# Varying a minibinder against nucleoside triphosphate pyrophosphohydrolase

The starting design is a 70-residue minibinder that rests its first and third helices against the target, nucleoside triphosphate pyrophosphohydrolase.

Target sequence: MGINSFNDLISNVIVWAREKNLLQKDNAFKQAIKTEEELGEMKIHIYMQQQGIKQYVKNGKIVNVDDAIKDDIGDQLVTLIIQCEQQGTSFYECLEIAWNEIKDRTGKTVNGTFIKD

Starting design: SEEEDKAIGELLMAGAMTFMDYVEAGDRKKTREALLFYNARMKEAAKTNKDALINYEAFRIIYDKVMPKL

Here is the predicted structure of the unmutated complex.
Amino acid sequence: MGINSFNDLISNVIVWAREKNLLQKDNAFKQAIKTEEELGEMKIHIYMQQQGIKQYVKNGKIVNVDDAIKDDIGDQLVTLIIQCEQQGTSFYECLEIAWNEIKDRTGKTVNGTFIKD
Amino acid sequence: SEEEDKAIGELLMAGAMTFMDYVEAGDRKKTREALLFYNARMKEAAKTNKDALINYEAFRIIYDKVMPKL
């Protein structure tokens, strides 16, 4: 049993979302709200991590903060893959556009934030 | 109980979210009010619930670092 490629994972997400009837374009605004919710959760977990909080309890289970951040990142990626399909594009096309915009970008990093010229 | 466990988790997440919003806005008064509100509620829950105690101890890491600066 081999490890799924990145493209296989994206395809699996799209198949799953189609089966759940999530790919209609008129769901796009609601999908964006879901992305915002996942980002909000990620911000909280990152803040906890920066304060040295390692774990907390949710629904009777210990939640490891570092693991929760990975889950948050993955959840956001899922919502963006779905949005791409709703918008008639692909995750690859959107990432390629962004990469082409940044690959020659100049600037400097200030306090952990890249500030473009 | 399931209801109690859910409430404990939601209280910690709501407190952390509210705190970050006020810190980002730079509103010292609202930040102090939020920290006092959540401290009182989480401290009370921690008296009788071991999971709430774990969450209260996590919250106090934030409280103890921030409150003196307000």

Binder helix 1 lies along the target's helical K43, I44, Y47 and M48, and also reaches Y56 and the loop at N59 and G60. Binder helix 3 covers target Q51, I53 and the strand residue V57.

All structures and outcomes here are computed rather than measured. Each mutant is made from, and compared with, the best design so far, and mutations carry forward only where stated.

## A16->V

Binder A16, in helix 1, only grazes target I44 and M48. What does a larger, branched side chain do here?

Result: The modelled interface improves, and V16 is carried forward. It nestles against target I44, Y47 and M48, probably filling a hydrophobic gap. Elsewhere, binder E24 loses its salt bridge to target K43, and binder D5 and I61 lose touch with target G60 and Q51, respectively.

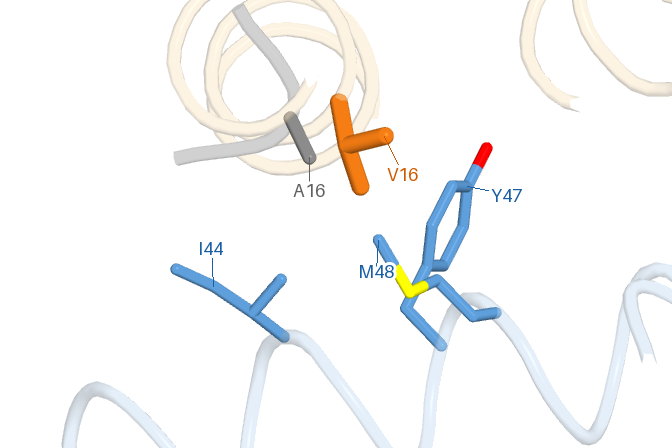
A16->V, with the old side chain gray, the new one orange, and target I44, Y47 and M48 blue. Dashes in these pictures mark polar contacts in a single prediction; some don't hold up in repeat predictions, and the text doesn't count them.

## N55->Y

Binder N55, in helix 3, lies against target V57 and hydrogen-bonds to its backbone. How does tyrosine compare?

Result: It is predicted to diminish binding greatly. The mutant cannot be placed reliably, but the ring probably cannot reproduce asparagine's close fit to the strand.

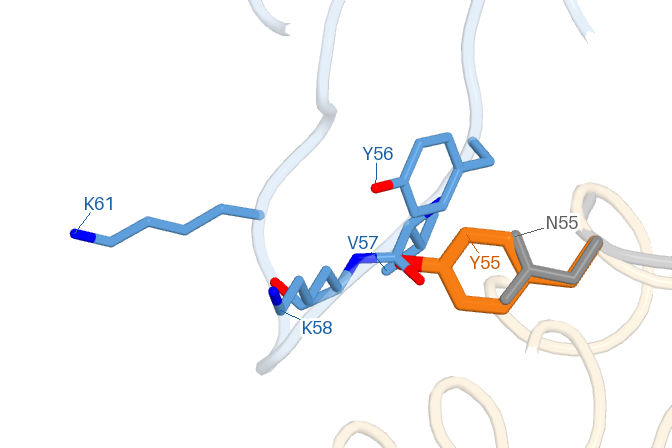
N55->Y laid onto the earlier design's pose, with target Y56, V57, K58 and K61.

## M20->E

In helix 1, binder M20 spans target K43, I44 and Y47. What happens with an acid near that lysine?

Result: The mutation is predicted to be deleterious, and the pose is uncertain. Any attraction to the lysine may not repay the loss of methionine's nonpolar surface.

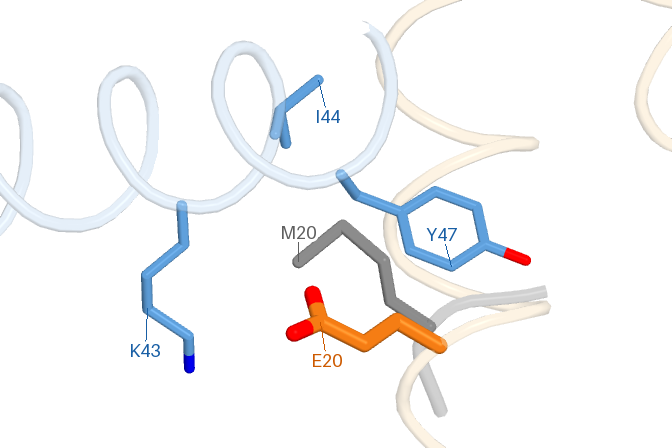
M20->E beside target K43, I44 and Y47.

## N55->F

What if phenylalanine replaces binder N55, the amide bonded to the backbone of target V57?

Result: The modelled interface deteriorates sharply, leaving no dependable pose. Phenylalanine adds bulk and has no side-chain hydrogen-bonding group, and either could be responsible.

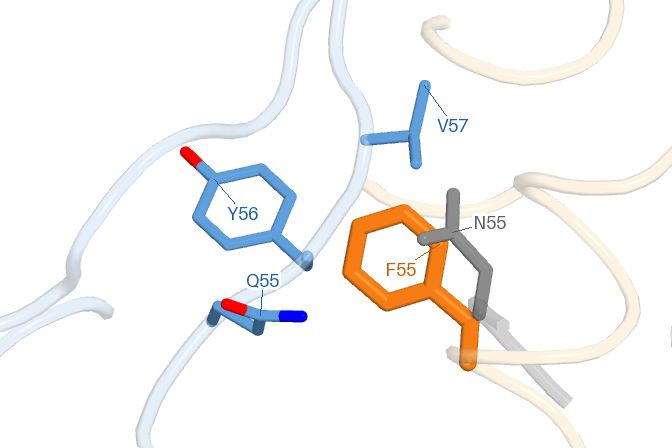
N55->F laid onto the earlier design's pose, with target Q55, Y56 and V57.

## D51->V

Binder D51, in helix 3, touches target V57. How does a nonpolar side chain fare beside this nonpolar neighbor?

Result: Valine is predicted to diminish binding. The mutant's placement is too uncertain for contacts to explain why.

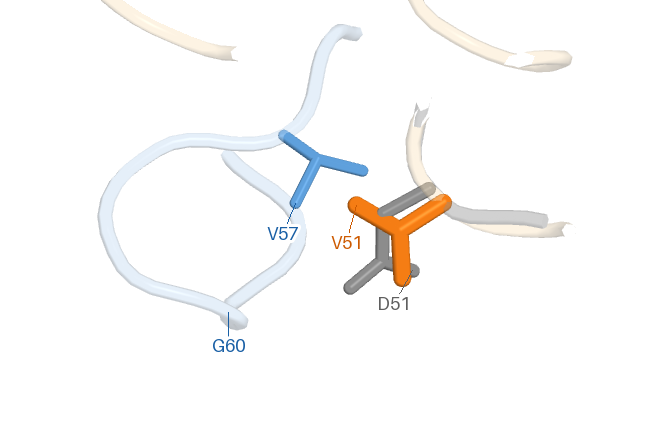
D51->V near target V57 and G60.

## N55->V

Valine is close in size to binder N55. What follows when it takes over the spot against target V57 and its backbone?

Result: It is predicted to be strongly deleterious, with no trustworthy pose. Excess bulk alone therefore seems not to explain this position's sensitivity.

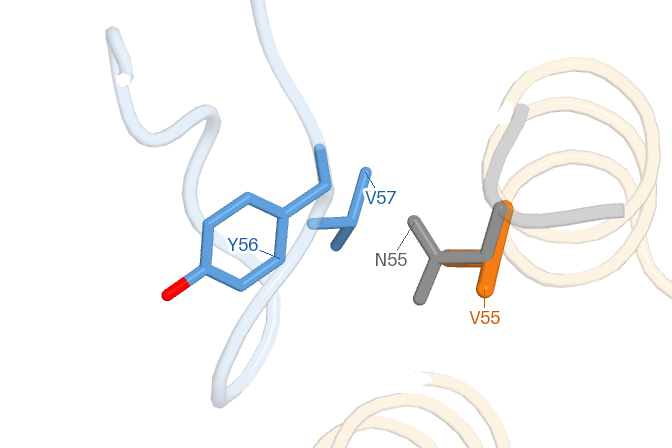
N55->V laid onto the earlier design's pose, with target Y56 and V57.

## M20->W

Binder M20 lays a flexible chain across target K43, I44 and Y47. What does a broad tryptophan ring do instead?

Result: The modelled interface deteriorates. W20 keeps only target K43, suggesting that a rigid ring cannot follow the hydrophobic surface as methionine does.

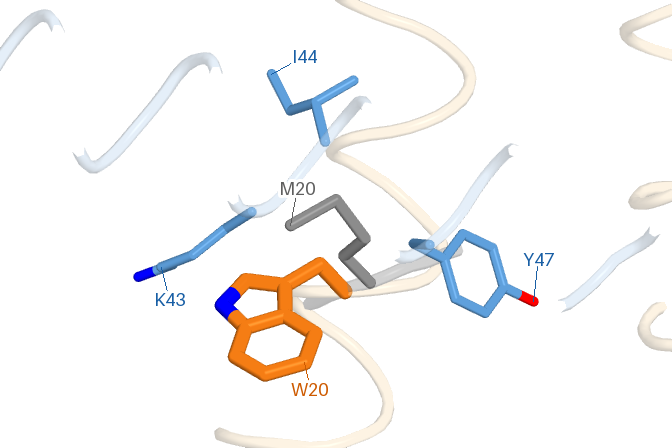
M20->W with target K43, I44 and Y47.

## I62->L

Binder I62, in helix 3, now meets target Y47, Q51 and I53. Does switching to its isomer matter?

Result: Leucine is predicted to diminish binding. It meets the same residues, so the contacts offer no explanation, though the shifted branch may fit less snugly.

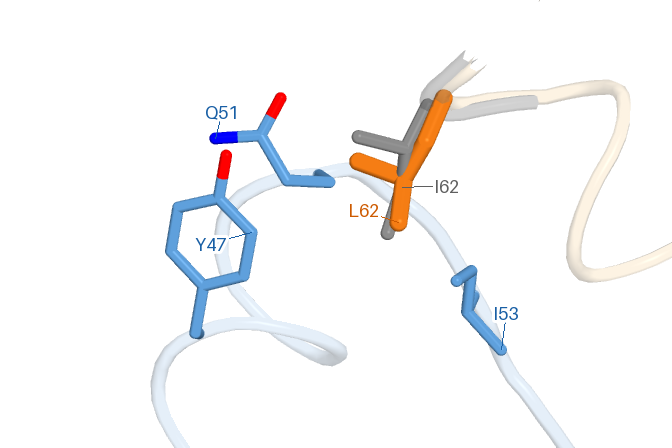
I62->L beside target Y47, Q51 and I53.

## A58->L

Binder A58, in helix 3, sits against target I53. What comes of extending it to leucine?

Result: The modelled interface deteriorates severely, and the binder has no reliable placement. The helix may lie too close to the target here to admit a larger side chain.

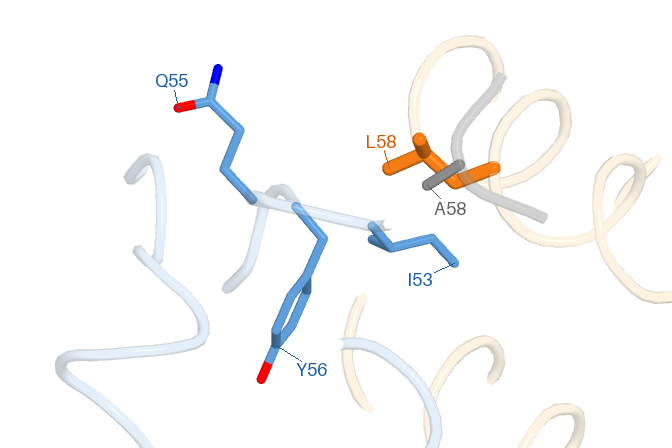
A58->L with target I53, Q55 and Y56.

## M17->K

Binder M17, in helix 1, contacts target I44. How does a positively charged replacement fare?

Result: Lysine is predicted to boost binding, and K17 is carried forward with V16. It still touches target I44, plausibly through its hydrocarbon stem while the charge stays in water. The unchanged contact does not explain the gain.

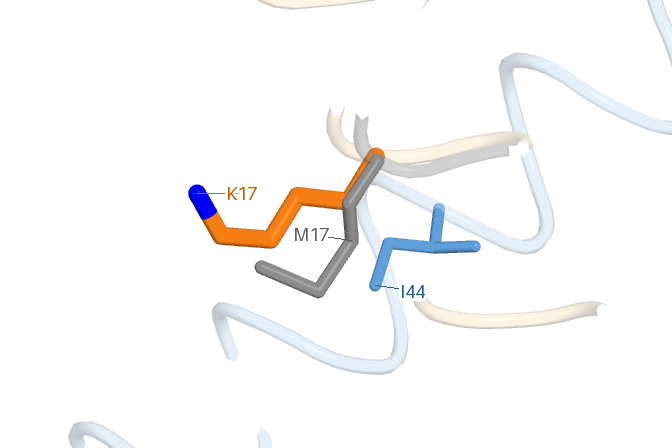
M17->K next to target I44.

## D51->V alongside K17

Binder D51 still touches target V57. What does valine do now that the binder carries K17?

Result: It is again predicted to be deleterious. V51 retains the contact with target V57, and binder D5 regains target G60. Neither accounts for the loss; perhaps this site prefers a polar residue.

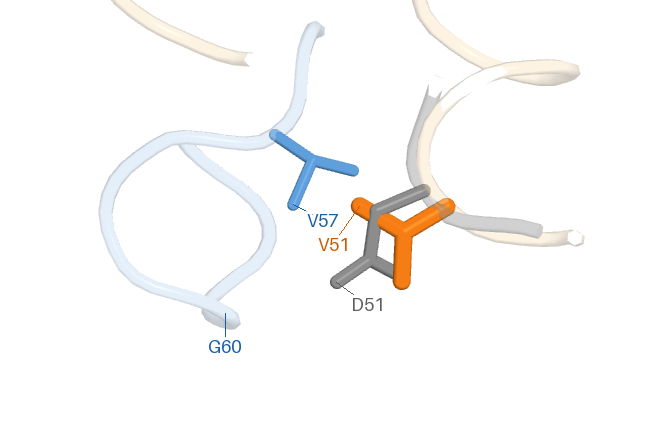
D51->V with target V57 and G60.

## F19->V

Binder F19, in helix 1, leans on target Y47. What is the effect of trading its ring for valine?

Result: The mutation is predicted to be beneficial, and V19 joins the best design so far. It only brushes target Y47, so added contact is not the reason. The ring may have crowded its neighbors.

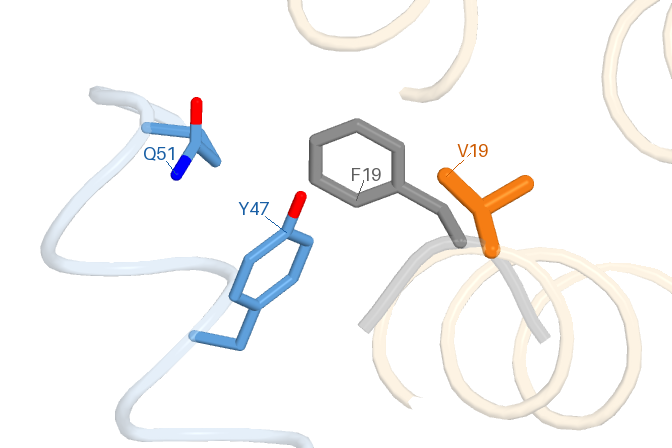
F19->V near target Y47 and Q51.

## D5->E

Early in helix 1, binder D5 touches the target's loop residue N59. Does a longer acid make a difference?

Result: The change is predicted to be neutral, so D5 stays. E5 reaches target G60 as well as N59, but this peripheral contact seems to add little.

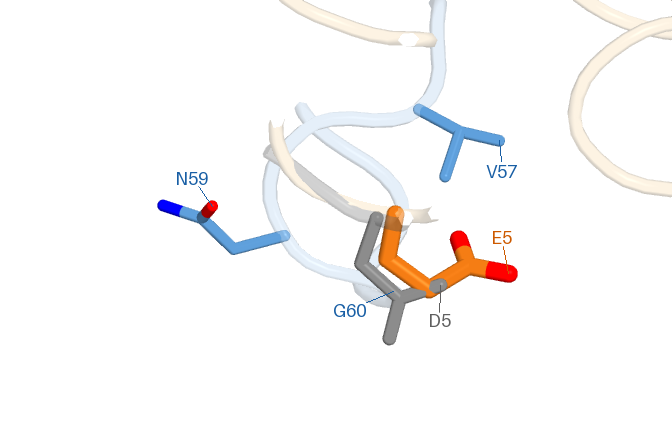
D5->E with target V57, N59 and G60.

## N55->Q

Binder N55 offers its amide to the backbone of target V57. What if that amide sits one carbon farther out?

Result: Glutamine is predicted to diminish binding greatly. It keeps both the hydrogen bond and the contact with target V57, while binder L12 loses target M48. The extra length may shift the binder, implying that reach matters along with chemistry.

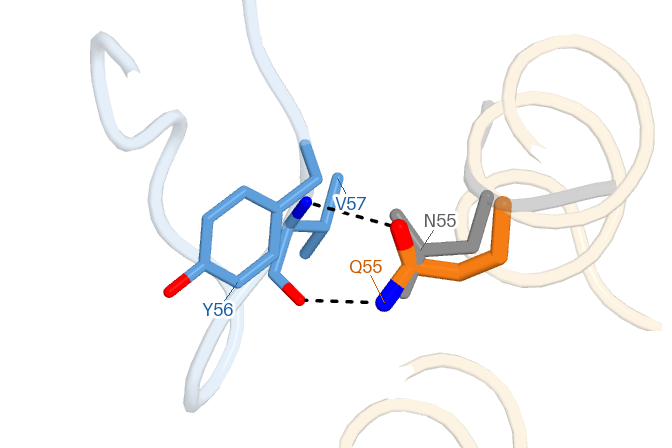
N55->Q beside target Y56 and V57.

## I54->V

Binder I54, in helix 3, also rests on target V57. What happens when it is one carbon smaller?

Result: The modelled interface is about as good as before, and I54 is retained. Valine still meets target V57, so the extra carbon appears dispensable.

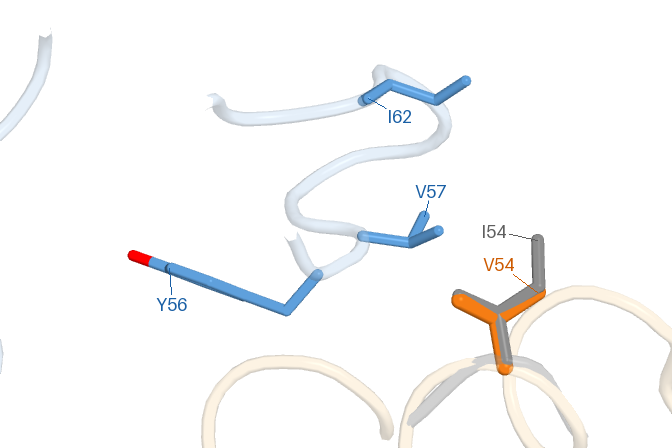
I54->V with target Y56, V57 and I62.

## D5->N

Binder D5 holds a negative charge beside target N59. How does the matching amide compare?

Result: Asparagine is predicted to be neutral and is not adopted. It still touches target N59, suggesting that the charge matters little.

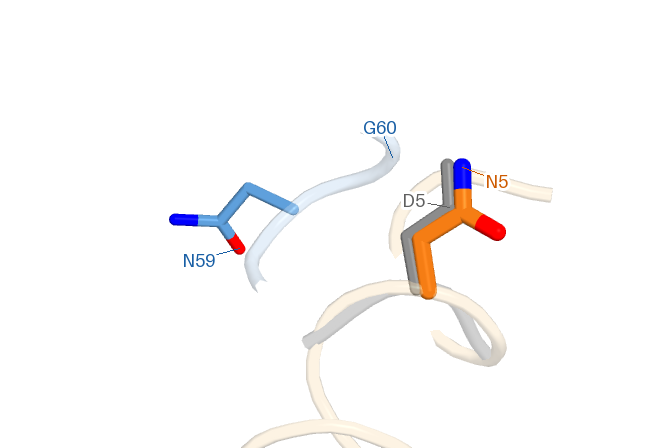
D5->N near target N59 and G60.

## N55->Y alongside K17 and V19

Binder N55 remains hydrogen-bonded to target V57. How does tyrosine fare in a binder carrying K17 and V19?

Result: Once more it is predicted to be strongly deleterious, and the pose is unresolved. The changes in helix 1 apparently do not relax the preference for asparagine.

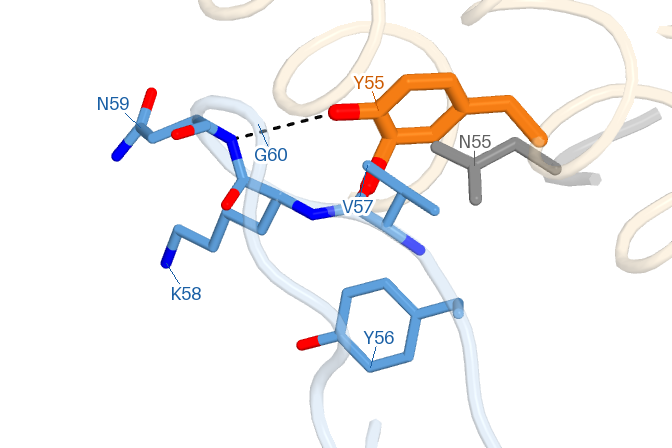
N55->Y with target Y56, V57, K58, N59 and G60.

## G9->Y

Binder G9, in helix 1, makes only glancing contact with target V57. What does adding an aromatic side chain do?

Result: Predicted binding is about the same, and G9 stays. Y9 meets target Y56 and K58, while binder M13 exchanges target I44 for M48. The gains and the loss may cancel.

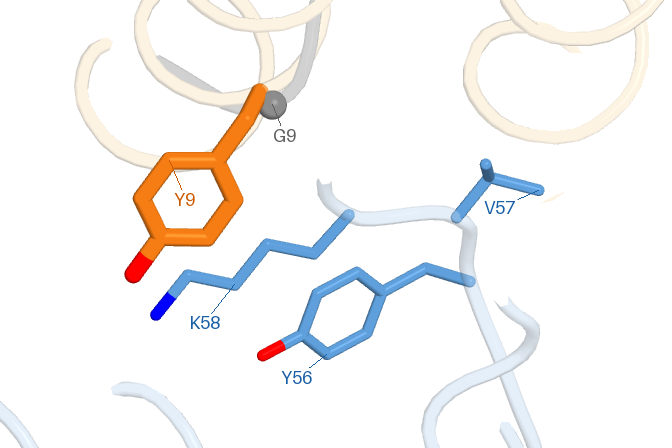
G9->Y beside target Y56, V57 and K58.

## The final design

The best design overall combines A16->V, M17->K and F19->V. Together they are predicted to boost binding greatly over the start, and the interface is modelled with confidence.

Final sequence: SEEEDKAIGELLMAGVKTVMDYVEAGDRKKTREALLFYNARMKEAAKTNKDALINYEAFRIIYDKVMPKL

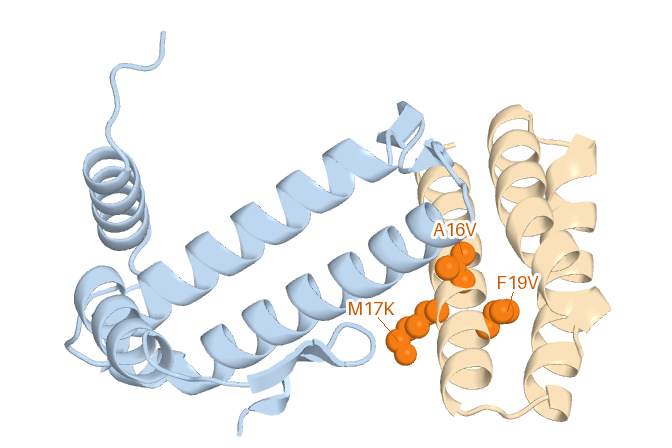
The final complex, with the target pale blue, the binder pale orange, and the changed side chains V16, K17 and V19 as orange spheres.

## What this target wants

On binder helix 1, the predictions favor nonpolar side chains of moderate size. L12, M13, V16 and M20 cover target I44, Y47, M48 and Y56. Valine is preferred to alanine at binder position 16, and flexible methionine to glutamate or tryptophan at 20. Beside this patch, lysine is favored over methionine at 17, and valine over phenylalanine at 19.

On binder helix 3, the predictions favor a precise fit: asparagine at 55 bonding to the backbone of target V57, small alanine at 58 against target I53, isoleucine over leucine at 62, and aspartate over valine at 51. They argue most strongly against replacing N55, even with glutamine, and against enlarging A58 to leucine.

Binder positions 5, 9 and 54 tolerate the changes tried, and touching more of the target does not by itself improve predicted binding.